The surface this binder covers on its target, a DUF2190 family protein from a viral metagenome, is a patch of valine-rich strands bordered by loops and acidic side chains. The binder is an 82-residue minibinder. Every structure and outcome here is computed, and none is measured.

Target sequence: MTETNFKLRSSTFNDPYASLVFTAAADYDAGEICKIEDTVGVVVHDTDTGDDGVLVYQAAKILVACVAITSGNASDFTVGSKVYFDAADKEVNASAGGNTLCGIVVEAPSVGDETILIHLMGCLGIVT

Starting binder: SKKKVLVNIFMNEDSAVIQALKDVTVTVDGETVDMKRGDRLKDVADGATVTVTFDGKTYSATVDKAEYDEENVAKSIKIIEN

The two are predicted to dock like this:
């Protein structure tokens, strides 16, 4: 039996995750942020093409892949600022154009980080 | 190889939530429930044995809160195909 893990801070929730079951059209790794139809979320377990996976699409605090944080872009990621999912790079960034709004920054990142702690609102980010 | 996840098990502080990915029969603490894909079974105790029946075969895991933390929030009961 193989186990799937992703990082979630949920100690302040009575319901730890809003999630849905989906049929995968591609291979997904556990913890991967992705867009399934119109919803941005985090895949809970390694999921092969054609099999069923679980997508967490709302979470109060979840660590997701982001563009590498440098001294030049760190100020784009302040608490409460918007993050957008970039499907080409499979990560979030601070740029709206061509990307999908999926949450807000919960904790400002440090230079050198490649992940960021966000409030994930994957279904709200699709409505423009 | 193909992996077919039957259920996913989230930990919510002191109790687990089982989410079915297939139509399965689940037994917890002597109670048997037929679950449709997407159904959730809440309030599963730490230490409980979760038994899943799918396609005439039975699979089990024990809920162990100690295996969960901020990086390990979910576990699965799954079939690994040849």
């Amino acid at each position: 039996m193989t186990e799937t893990n992703f990082k979630l801070r949920s100690s302040t929730f009575n319901d730890p995750y809003a999630s849905l079951v989906f049929t995968a059209a591609a291979d997904y790794d556990a913890g991967e942020i992705c867009k399934i139809e119109d919803t941005v979320g985090v895949v809970v377990h390694d999921t092969d093409t054609g099999d069923d996976g679980v997508l967490v699409y709302q979470a109060a605090k979840i660590l997701v892949a982001c563009v590498a944080i440098t001294s030049g872009n760190a100020s784009d990621f302040t608490v409460g600022s918007k993050v957008y999912f970039d499907a080409a790079d499979k990560e979030v960034n601070a740029s709206a154009g061509g990307n999908t709004l999926c949450g807000i920054v919960v904790e400002a990142p440090s230079v050198g980080d490649e992940t960021i702690l966000i409030h994930l609102m994957g279904c709200l980010g699709i409505v423009t | 190889s193909k992996k077919k996840v039957l259920v996913n098990i989230f930990m919510n502080e002191d109790s687990a939530v089982i989410q079915a990915l297939k139509d399965v029969t689940v037994t917890v603490d002597g109670e048997t429930v037929d679950m449709k894909r997407g159904d959730r079974l809440k309030d599963v105790a730490d230490g409980a044995t979760v038994t899943v029946t799918f396609d005439g075969k039975t699979y089990s895991a024990t809920v162990d809160k100690a295996e969960y933390d901020e990086e390990n929030v979910a576990k699965s009961i799954k079939i690994i195909e040849n």

At the start, binder Phe10 rests against target Tyr17 and Val44, and binder Leu21 against target Val21 and Val54. Binder Lys22 and Arg37 form salt bridges with target Asp52, and binder Arg40 with target Asp15. Each trial mutates the current lead, the best binder so far.

## Trial 1: Positions 10 and 73

Problem: What happens on mutating phenylalanine 10 to aspartate and valine 73 to proline?

Solution: The pair is predicted to be neutral and is not kept. Binder position 10 gives up target Tyr17 and Val44, but the binder shifts. Its Pro73 reaches target Val56 and Ile62, and its Glu71 makes a backbone hydrogen bond with target Leu63, perhaps offsetting the loss.

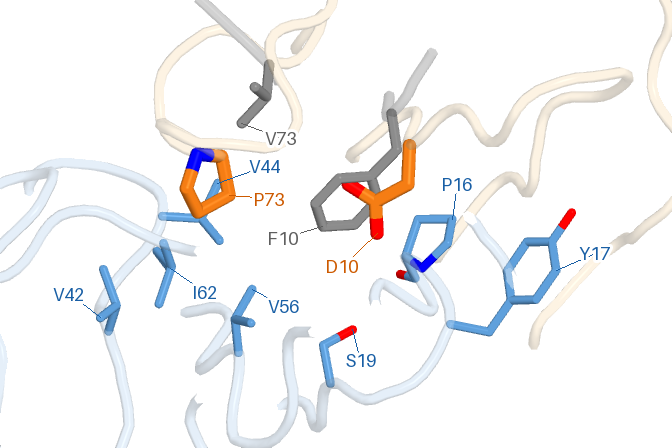
Phenylalanine 10 to aspartate and valine 73 to proline, with old side chains gray, new ones orange, and target residues including Tyr17 and Val56 blue. These views use one predicted model apiece and draw its polar contacts as dashes; the text goes by what most predictions agree on, which may be fewer bonds.

## Trial 2: Three basic residues

Problem: How do lysine 3 to arginine, lysine 22 to methionine and arginine 40 to lysine fare?

Solution: They are predicted to weaken binding, and the binder cannot be placed reliably. Methionine cannot replace the salt bridge from binder Lys22 to target Asp52, which is one possible cause.

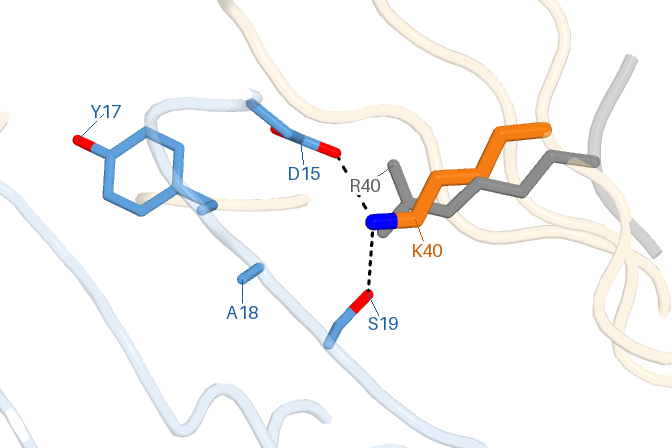
Arginine 40 to lysine, near target Asp15, Tyr17 and Ser19.

## Trial 3: Peripheral loops

Problem: What about glutamate 13 to serine, glutamate 70 to arginine and alanine 74 to glycine?

Solution: The variant scores level with the current lead, which stays. Although the binder shifts, these positions at most graze the target before and after.

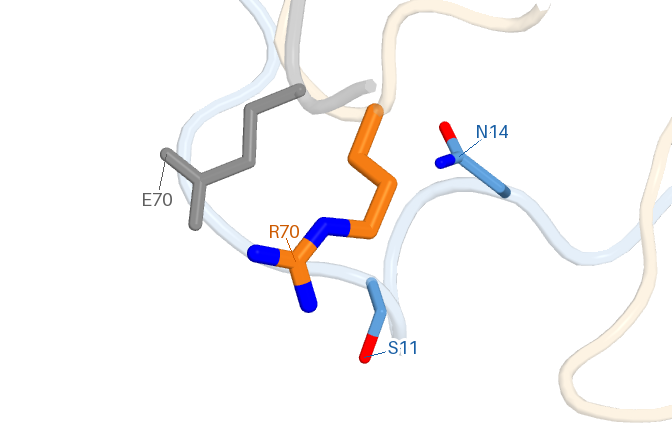
Glutamate 70 to arginine near target Ser11 and Asn14, with the old binder overlaid on the new pose.

## Trial 4: Changing charges

Problem: What follows from valine 5 to lysine, leucine 21 to arginine and lysine 78 to glutamate?

Solution: The set is predicted to be strongly deleterious, leaving no dependable binding arrangement. Binder Leu21 normally sits against target Val21 and Val54, a nonpolar spot that probably suits arginine poorly. The contact of binder Val5 with target His45 may also suffer.

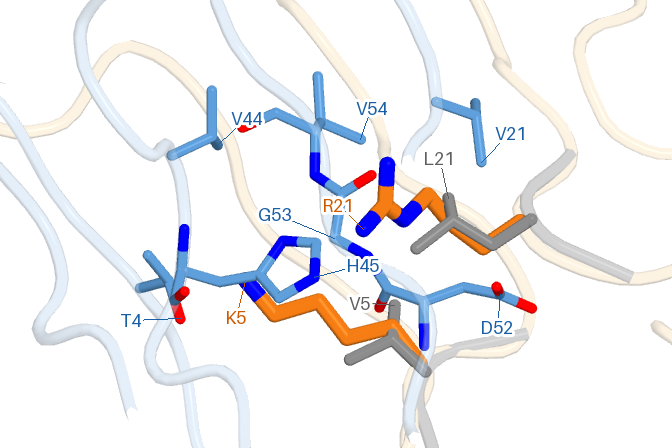
Leucine 21 to arginine and valine 5 to lysine, overlaid on the earlier pose near target Val21, His45 and Val54.

## Trial 5: Two arginines

Problem: What is the effect of arginine 37 to isoleucine with arginine 40 to histidine?

Solution: This variant scores below the current lead, and its placement is uncertain. The arginines pair with target Asp52 and Asp15, and neither replacement offers a reliable positive charge, which may explain the decline.

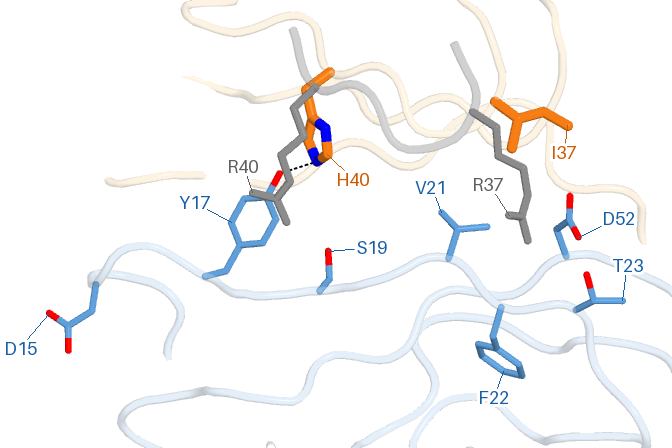
Arginine 37 to isoleucine and arginine 40 to histidine, near target Asp15, Thr23 and Asp52.

## Trial 6: Positions 40 and 72

Problem: How does arginine 40 to lysine fare alongside asparagine 72 to phenylalanine?

Solution: The pair is predicted to strengthen binding greatly, giving a new current lead. Binder Lys40 keeps the salt bridge to target Asp15 and the hydrogen bonds to target Ser19 and the Tyr17 backbone. Binder Asn72 had no stable contact, whereas Phe72 lies against target Leu63 and Leu117 in a shifted pose. Covering these leucines plausibly drives the gain, though neither mutation is tested alone.

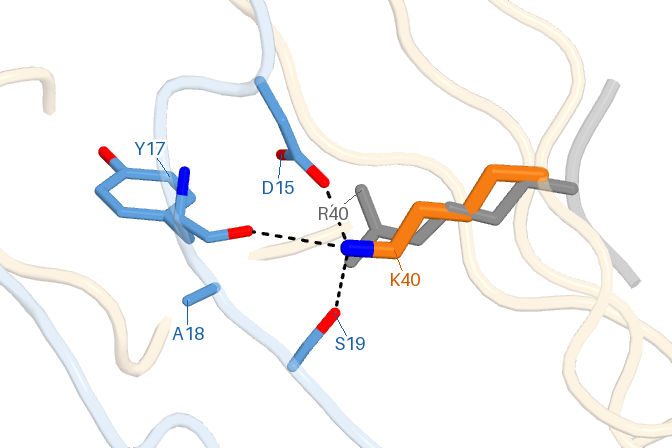
Arginine 40 to lysine, beside target Asp15, Tyr17 and Ser19.

## Trial 7: Removing two charges

Problem: Do lysine 2 to alanine and aspartate 43 to glutamine matter?

Solution: They are predicted to be harmless but are not adopted. Binder position 2 loosens from target Asp48 and binder Phe72 leaves target Leu117, while a new salt bridge from binder Lys4 to target Asp51 may compensate.

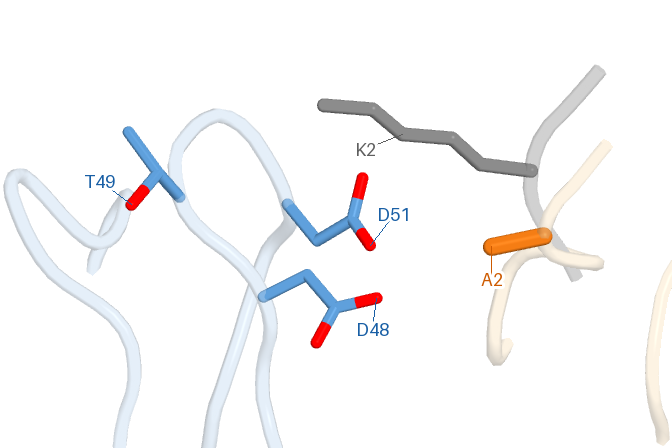
Lysine 2 to alanine, near target Asp48 and Asp51.

## Trial 8: Slightly larger side chains

Problem: What comes of phenylalanine 10 to tyrosine and valine 73 to isoleucine?

Solution: Together they are predicted to be harmful. Binder Ile73 gains nonpolar contacts, but Tyr10 hydrogen bonds to target Asp15 and abandons target Val44, Val54 and Val56. Losing phenylalanine's fit on these valines may outweigh the gains.

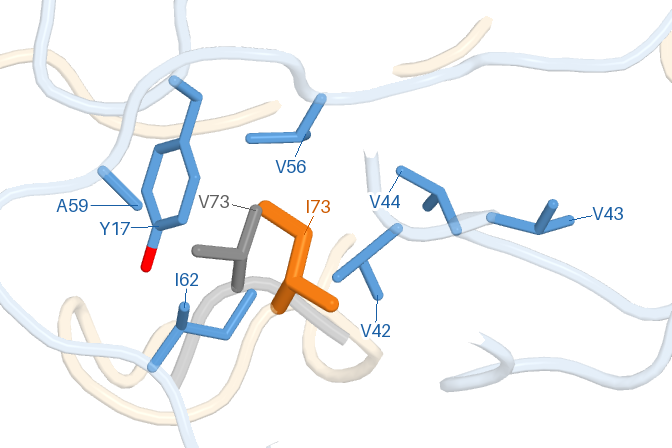
Valine 73 to isoleucine, among target Tyr17, Val42, Val44, Val56 and Ile62.

## Trial 9: Polar replacements

Problem: What do methionine 11 to asparagine, asparagine 12 to serine and aspartate 43 to glutamine do?

Solution: They are predicted to weaken binding. The backbone of binder Asn11 gains a hydrogen bond to target Tyr17, but binder position 12 loosens from target Pro16, and binder Phe72 loses target Leu117. Trial 7 tolerates that last loss, so the cause is unclear.

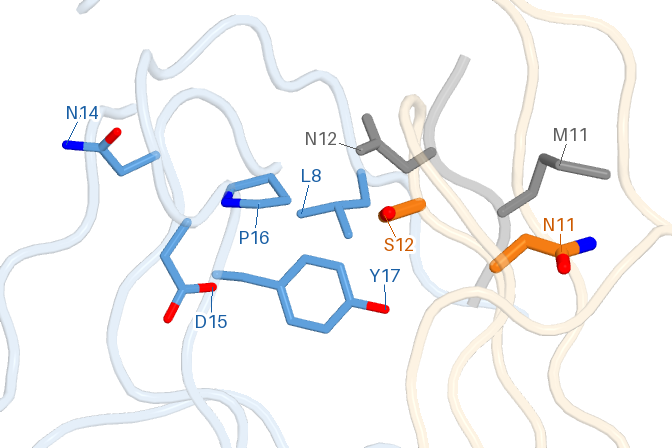
Methionine 11 to asparagine and asparagine 12 to serine, near target Pro16 and Tyr17.

## Trial 10: Positions 19 and 73

Problem: How does glutamine 19 to arginine combine with valine 73 to isoleucine?

Solution: The result scores far below the current lead. Binder Arg19 preserves glutamine's hydrogen bonds to target Ser19, but the pose moves, and binder Phe10 and Lys40 both lose that serine. Binder Ile73 ends up at target Arg9 and Ser10. The longer arginine may disturb the overall fit.

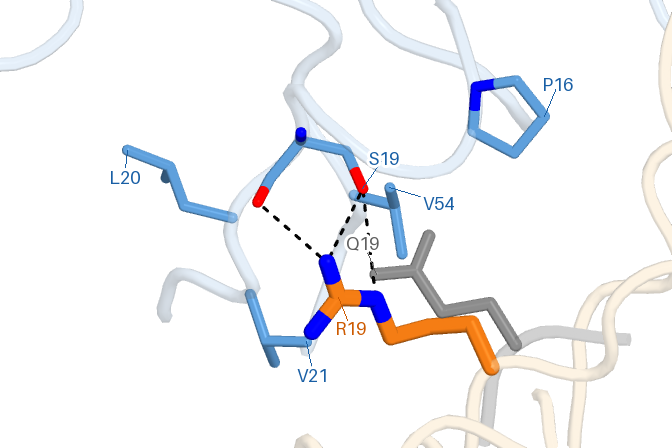
Glutamine 19 to arginine, near target Ser19 and Val21.

## Trial 11: Loop neighbours

Problem: What happens with glutamate 71 to tyrosine and phenylalanine 72 to aspartate?

Solution: The pair is predicted to be beneficial and is carried forward. Binder Asp72 makes no lasting contact, but Tyr71 takes over target Leu63 and Leu117, leans on target Lys61 and forms a backbone hydrogen bond with Leu63. Binder Val73 also gains target Val42 and Val44. Presenting the ring from position 71 seems to seat the loop better.

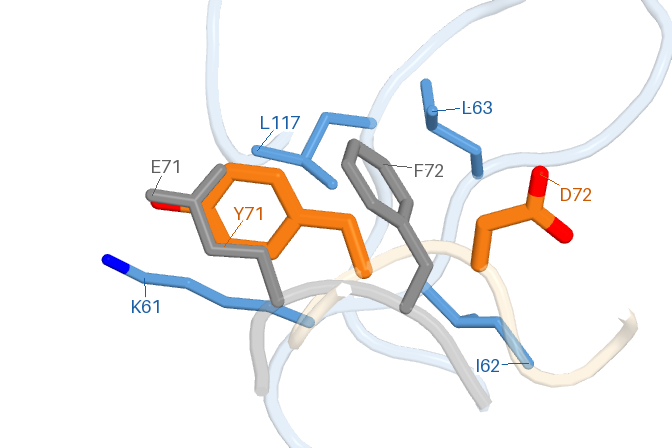
Glutamate 71 to tyrosine and phenylalanine 72 to aspartate, near target Lys61, Leu63 and Leu117.

## Trial 12: Positions 37 and 73

Problem: What about arginine 37 to tyrosine and valine 73 to methionine?

Solution: These are predicted to be very harmful. Binder Tyr37 lacks arginine's salt bridge to target Asp52 and hydrogen bond to target Thr23. Binder Met73 loses target Val42 and Val44, and binder Phe10 sheds contacts as the pose shifts. Either mutation could be responsible.

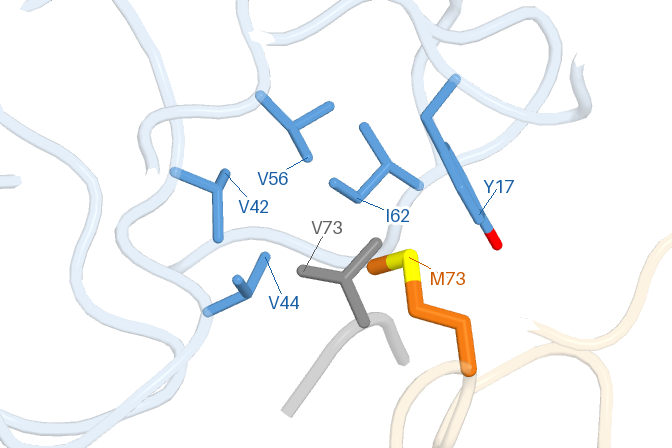
Valine 73 to methionine, near target Tyr17, Val42, Val44 and Ile62.

## Trial 13: An amide and a ring

Problem: How do glutamine 19 to asparagine and arginine 37 to phenylalanine fare?

Solution: Predicted binding weakens sharply, and no trustworthy pose emerges. Phenylalanine cannot form a salt bridge with target Asp52, and the shorter asparagine may not reach target Ser19.

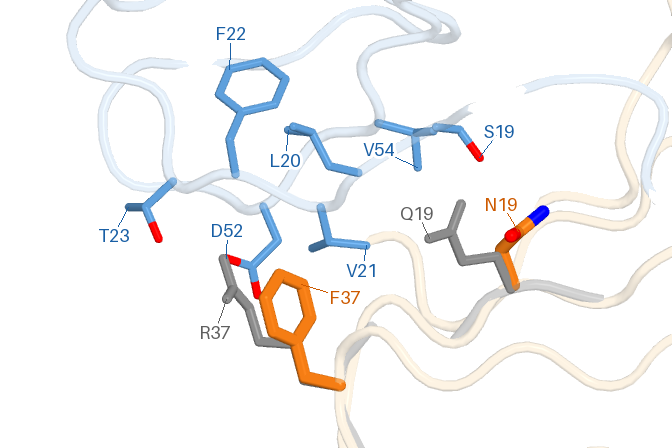
Glutamine 19 to asparagine and arginine 37 to phenylalanine, overlaid on the earlier pose near target Ser19, Thr23 and Asp52.

## Trial 14: Three loop positions

Problem: What results from asparagine 12 to glycine, lysine 36 to asparagine and valine 73 to proline?

Solution: The variant scores above the current lead and replaces it. Binder Pro73 keeps target Tyr17 and Ile62 while trading Val42 and Val44 for Val56, and its ring may steady the loop. Binder Gly12 only brushes the target, Asn36 stays clear, and binder Lys42 gains a salt bridge to target Asp15. No single mutation can be credited.

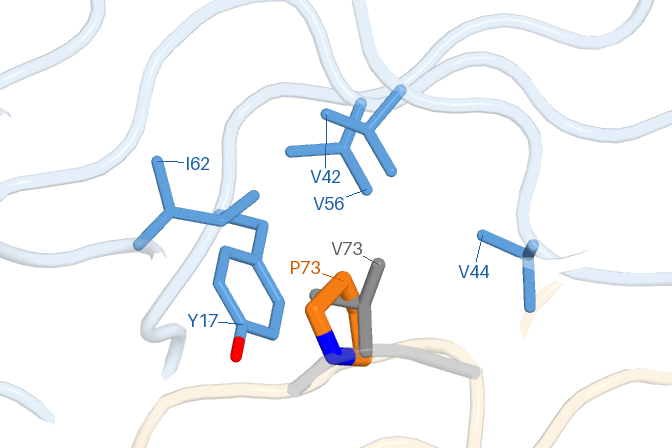
Valine 73 to proline, near target Tyr17, Val56 and Ile62.

## Trial 15: Positions 72 and 73

Problem: What is the effect of aspartate 72 to alanine with proline 73 to leucine?

Solution: The pair is predicted to be deleterious. Binder Leu73 retains only target Val56, and binder Tyr71 loses its backbone bond to target Leu63, consistent with proline helping to shape this loop.

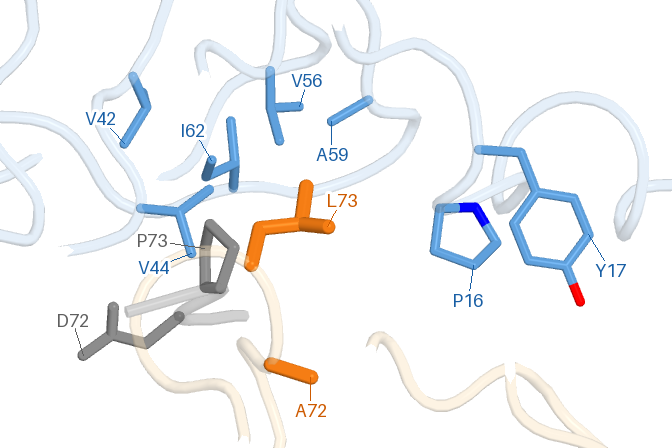
Aspartate 72 to alanine and proline 73 to leucine, near target Tyr17, Val56 and Ile62.

## Trial 16: Adding positive charge

Problem: What do glutamate 13 to arginine and alanine 20 to lysine do?

Solution: They score far below the current lead, with no reliable placement. The original residues only skim the target, Glu13 at target Ser10 and Phe13 and Ala20 at target Val21, so the contacts do not explain the drop.

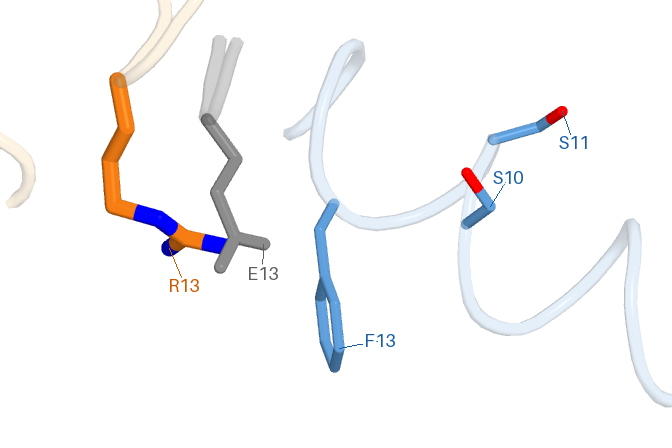
Glutamate 13 to arginine, near target Ser10 and Phe13.

## Trial 17: Positions 5, 14 and 68

Problem: How about valine 5 to threonine, aspartate 14 to serine and tyrosine 68 to leucine?

Solution: The set is predicted to weaken binding greatly. Binder Thr5 loosens from target His45, binder Lys2 loses its salt bridge to target Asp48, and binder Phe10 leaves target Ser19 and Val44. Much of the harm may be indirect.

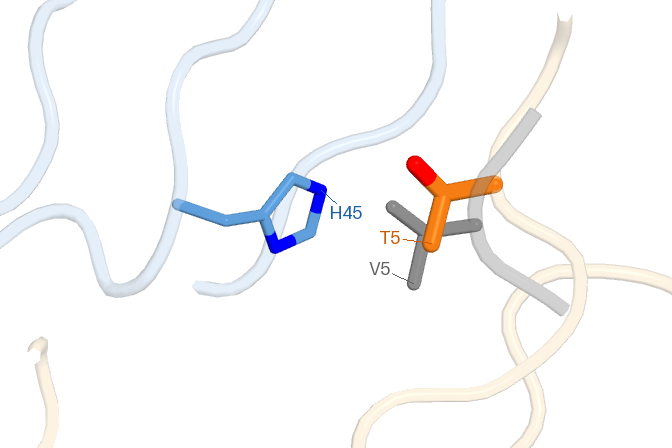
Valine 5 to threonine, beside target His45.

## Trial 18: Positions 71 and 76

Problem: What follows from tyrosine 71 to alanine and serine 76 to valine?

Solution: The pair is predicted to be strongly harmful. Binder Ala71 keeps the backbone bond to target Leu63 but loses target Lys61 and Leu117. Binder Val76 settles against target Val44, while binder Phe10 loses target Ser19, Val54 and Val56. Both sets of losses may contribute.

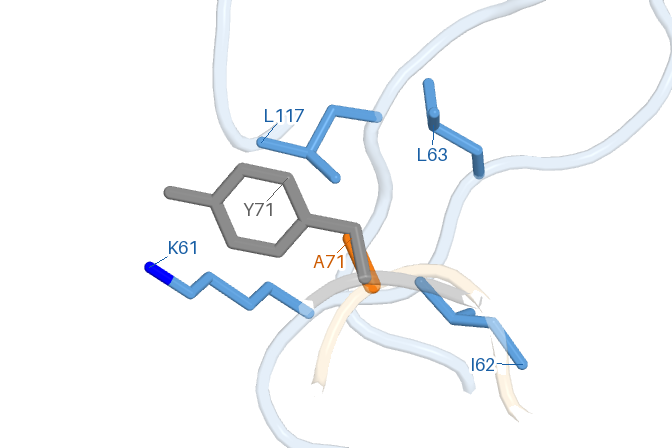
Tyrosine 71 to alanine, near target Lys61, Leu63 and Leu117.

## Trial 19: Positions 13 and 71

Problem: How does glutamate 13 to arginine fare with tyrosine 71 to threonine?

Solution: The pair is predicted to be neutral, so the current lead stays. Binder Thr71 keeps tyrosine's contacts, suggesting that a ring is not essential, though new contacts from binder Arg13 to target Phe13 and Asn14 could mask a cost. Tolerance of arginine here points suspicion at binder Lys20 in trial 16.

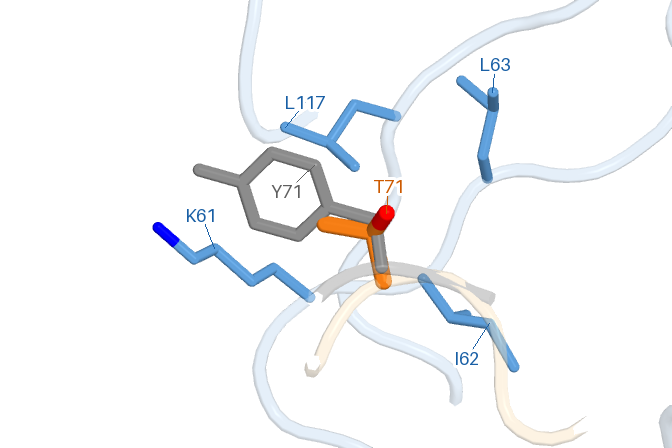
Tyrosine 71 to threonine, near target Lys61, Leu63 and Leu117.

## What this target wants

The best design comes from trial 14 and scores far above the start. It carries Gly12, Asn36, Lys40, Tyr71, Asp72 and Pro73.

Final binder: SKKKVLVNIFMGEDSAVIQALKDVTVTVDGETVDMNRGDKLKDVADGATVTVTFDGKTYSATVDKAEYDEYDPAKSIKIIEN

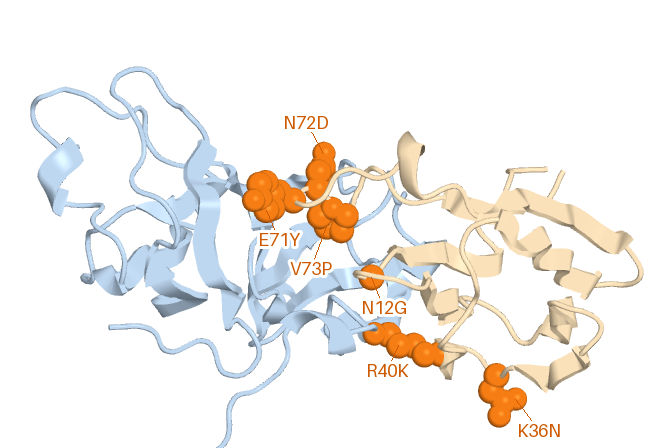
The final complex, with the target pale blue, the binder pale orange and side chains that differ from the start as orange spheres.

The predictions favor a nonpolar centre, with binder Phe10 on target Tyr17, Val44, Val54 and Val56, and binder Leu21 on target Val21 and Val54. Beside it, binder Gln19 hydrogen bonds to target Ser19, and binder Val5 meets target His45.

Around this centre, they favor positive side chains facing the target's aspartates: binder Lys22 and Arg37 at Asp52, Lys40 and Lys42 at Asp15, and Lys4 at Asp51. Binder Lys2, at target Asp48, appears more dispensable.

They also favor a binder loop that reaches target Lys61, Leu63 and Leu117. Binder position 71 does this with a backbone hydrogen bond and a side chain large enough to pack, such as tyrosine or perhaps threonine, while binder Pro73 covers target Tyr17, Val56 and Ile62.

Because mutations come in groups, the cautions are inferences. In the binder, the predictions argue against a charge at position 21, uncharged residues at 22 or 37, a longer or shorter side chain at 19, lysine at 20, alanine at 71, anything larger than valine or proline at 73, and changes that pull Phe10 off the target's valines.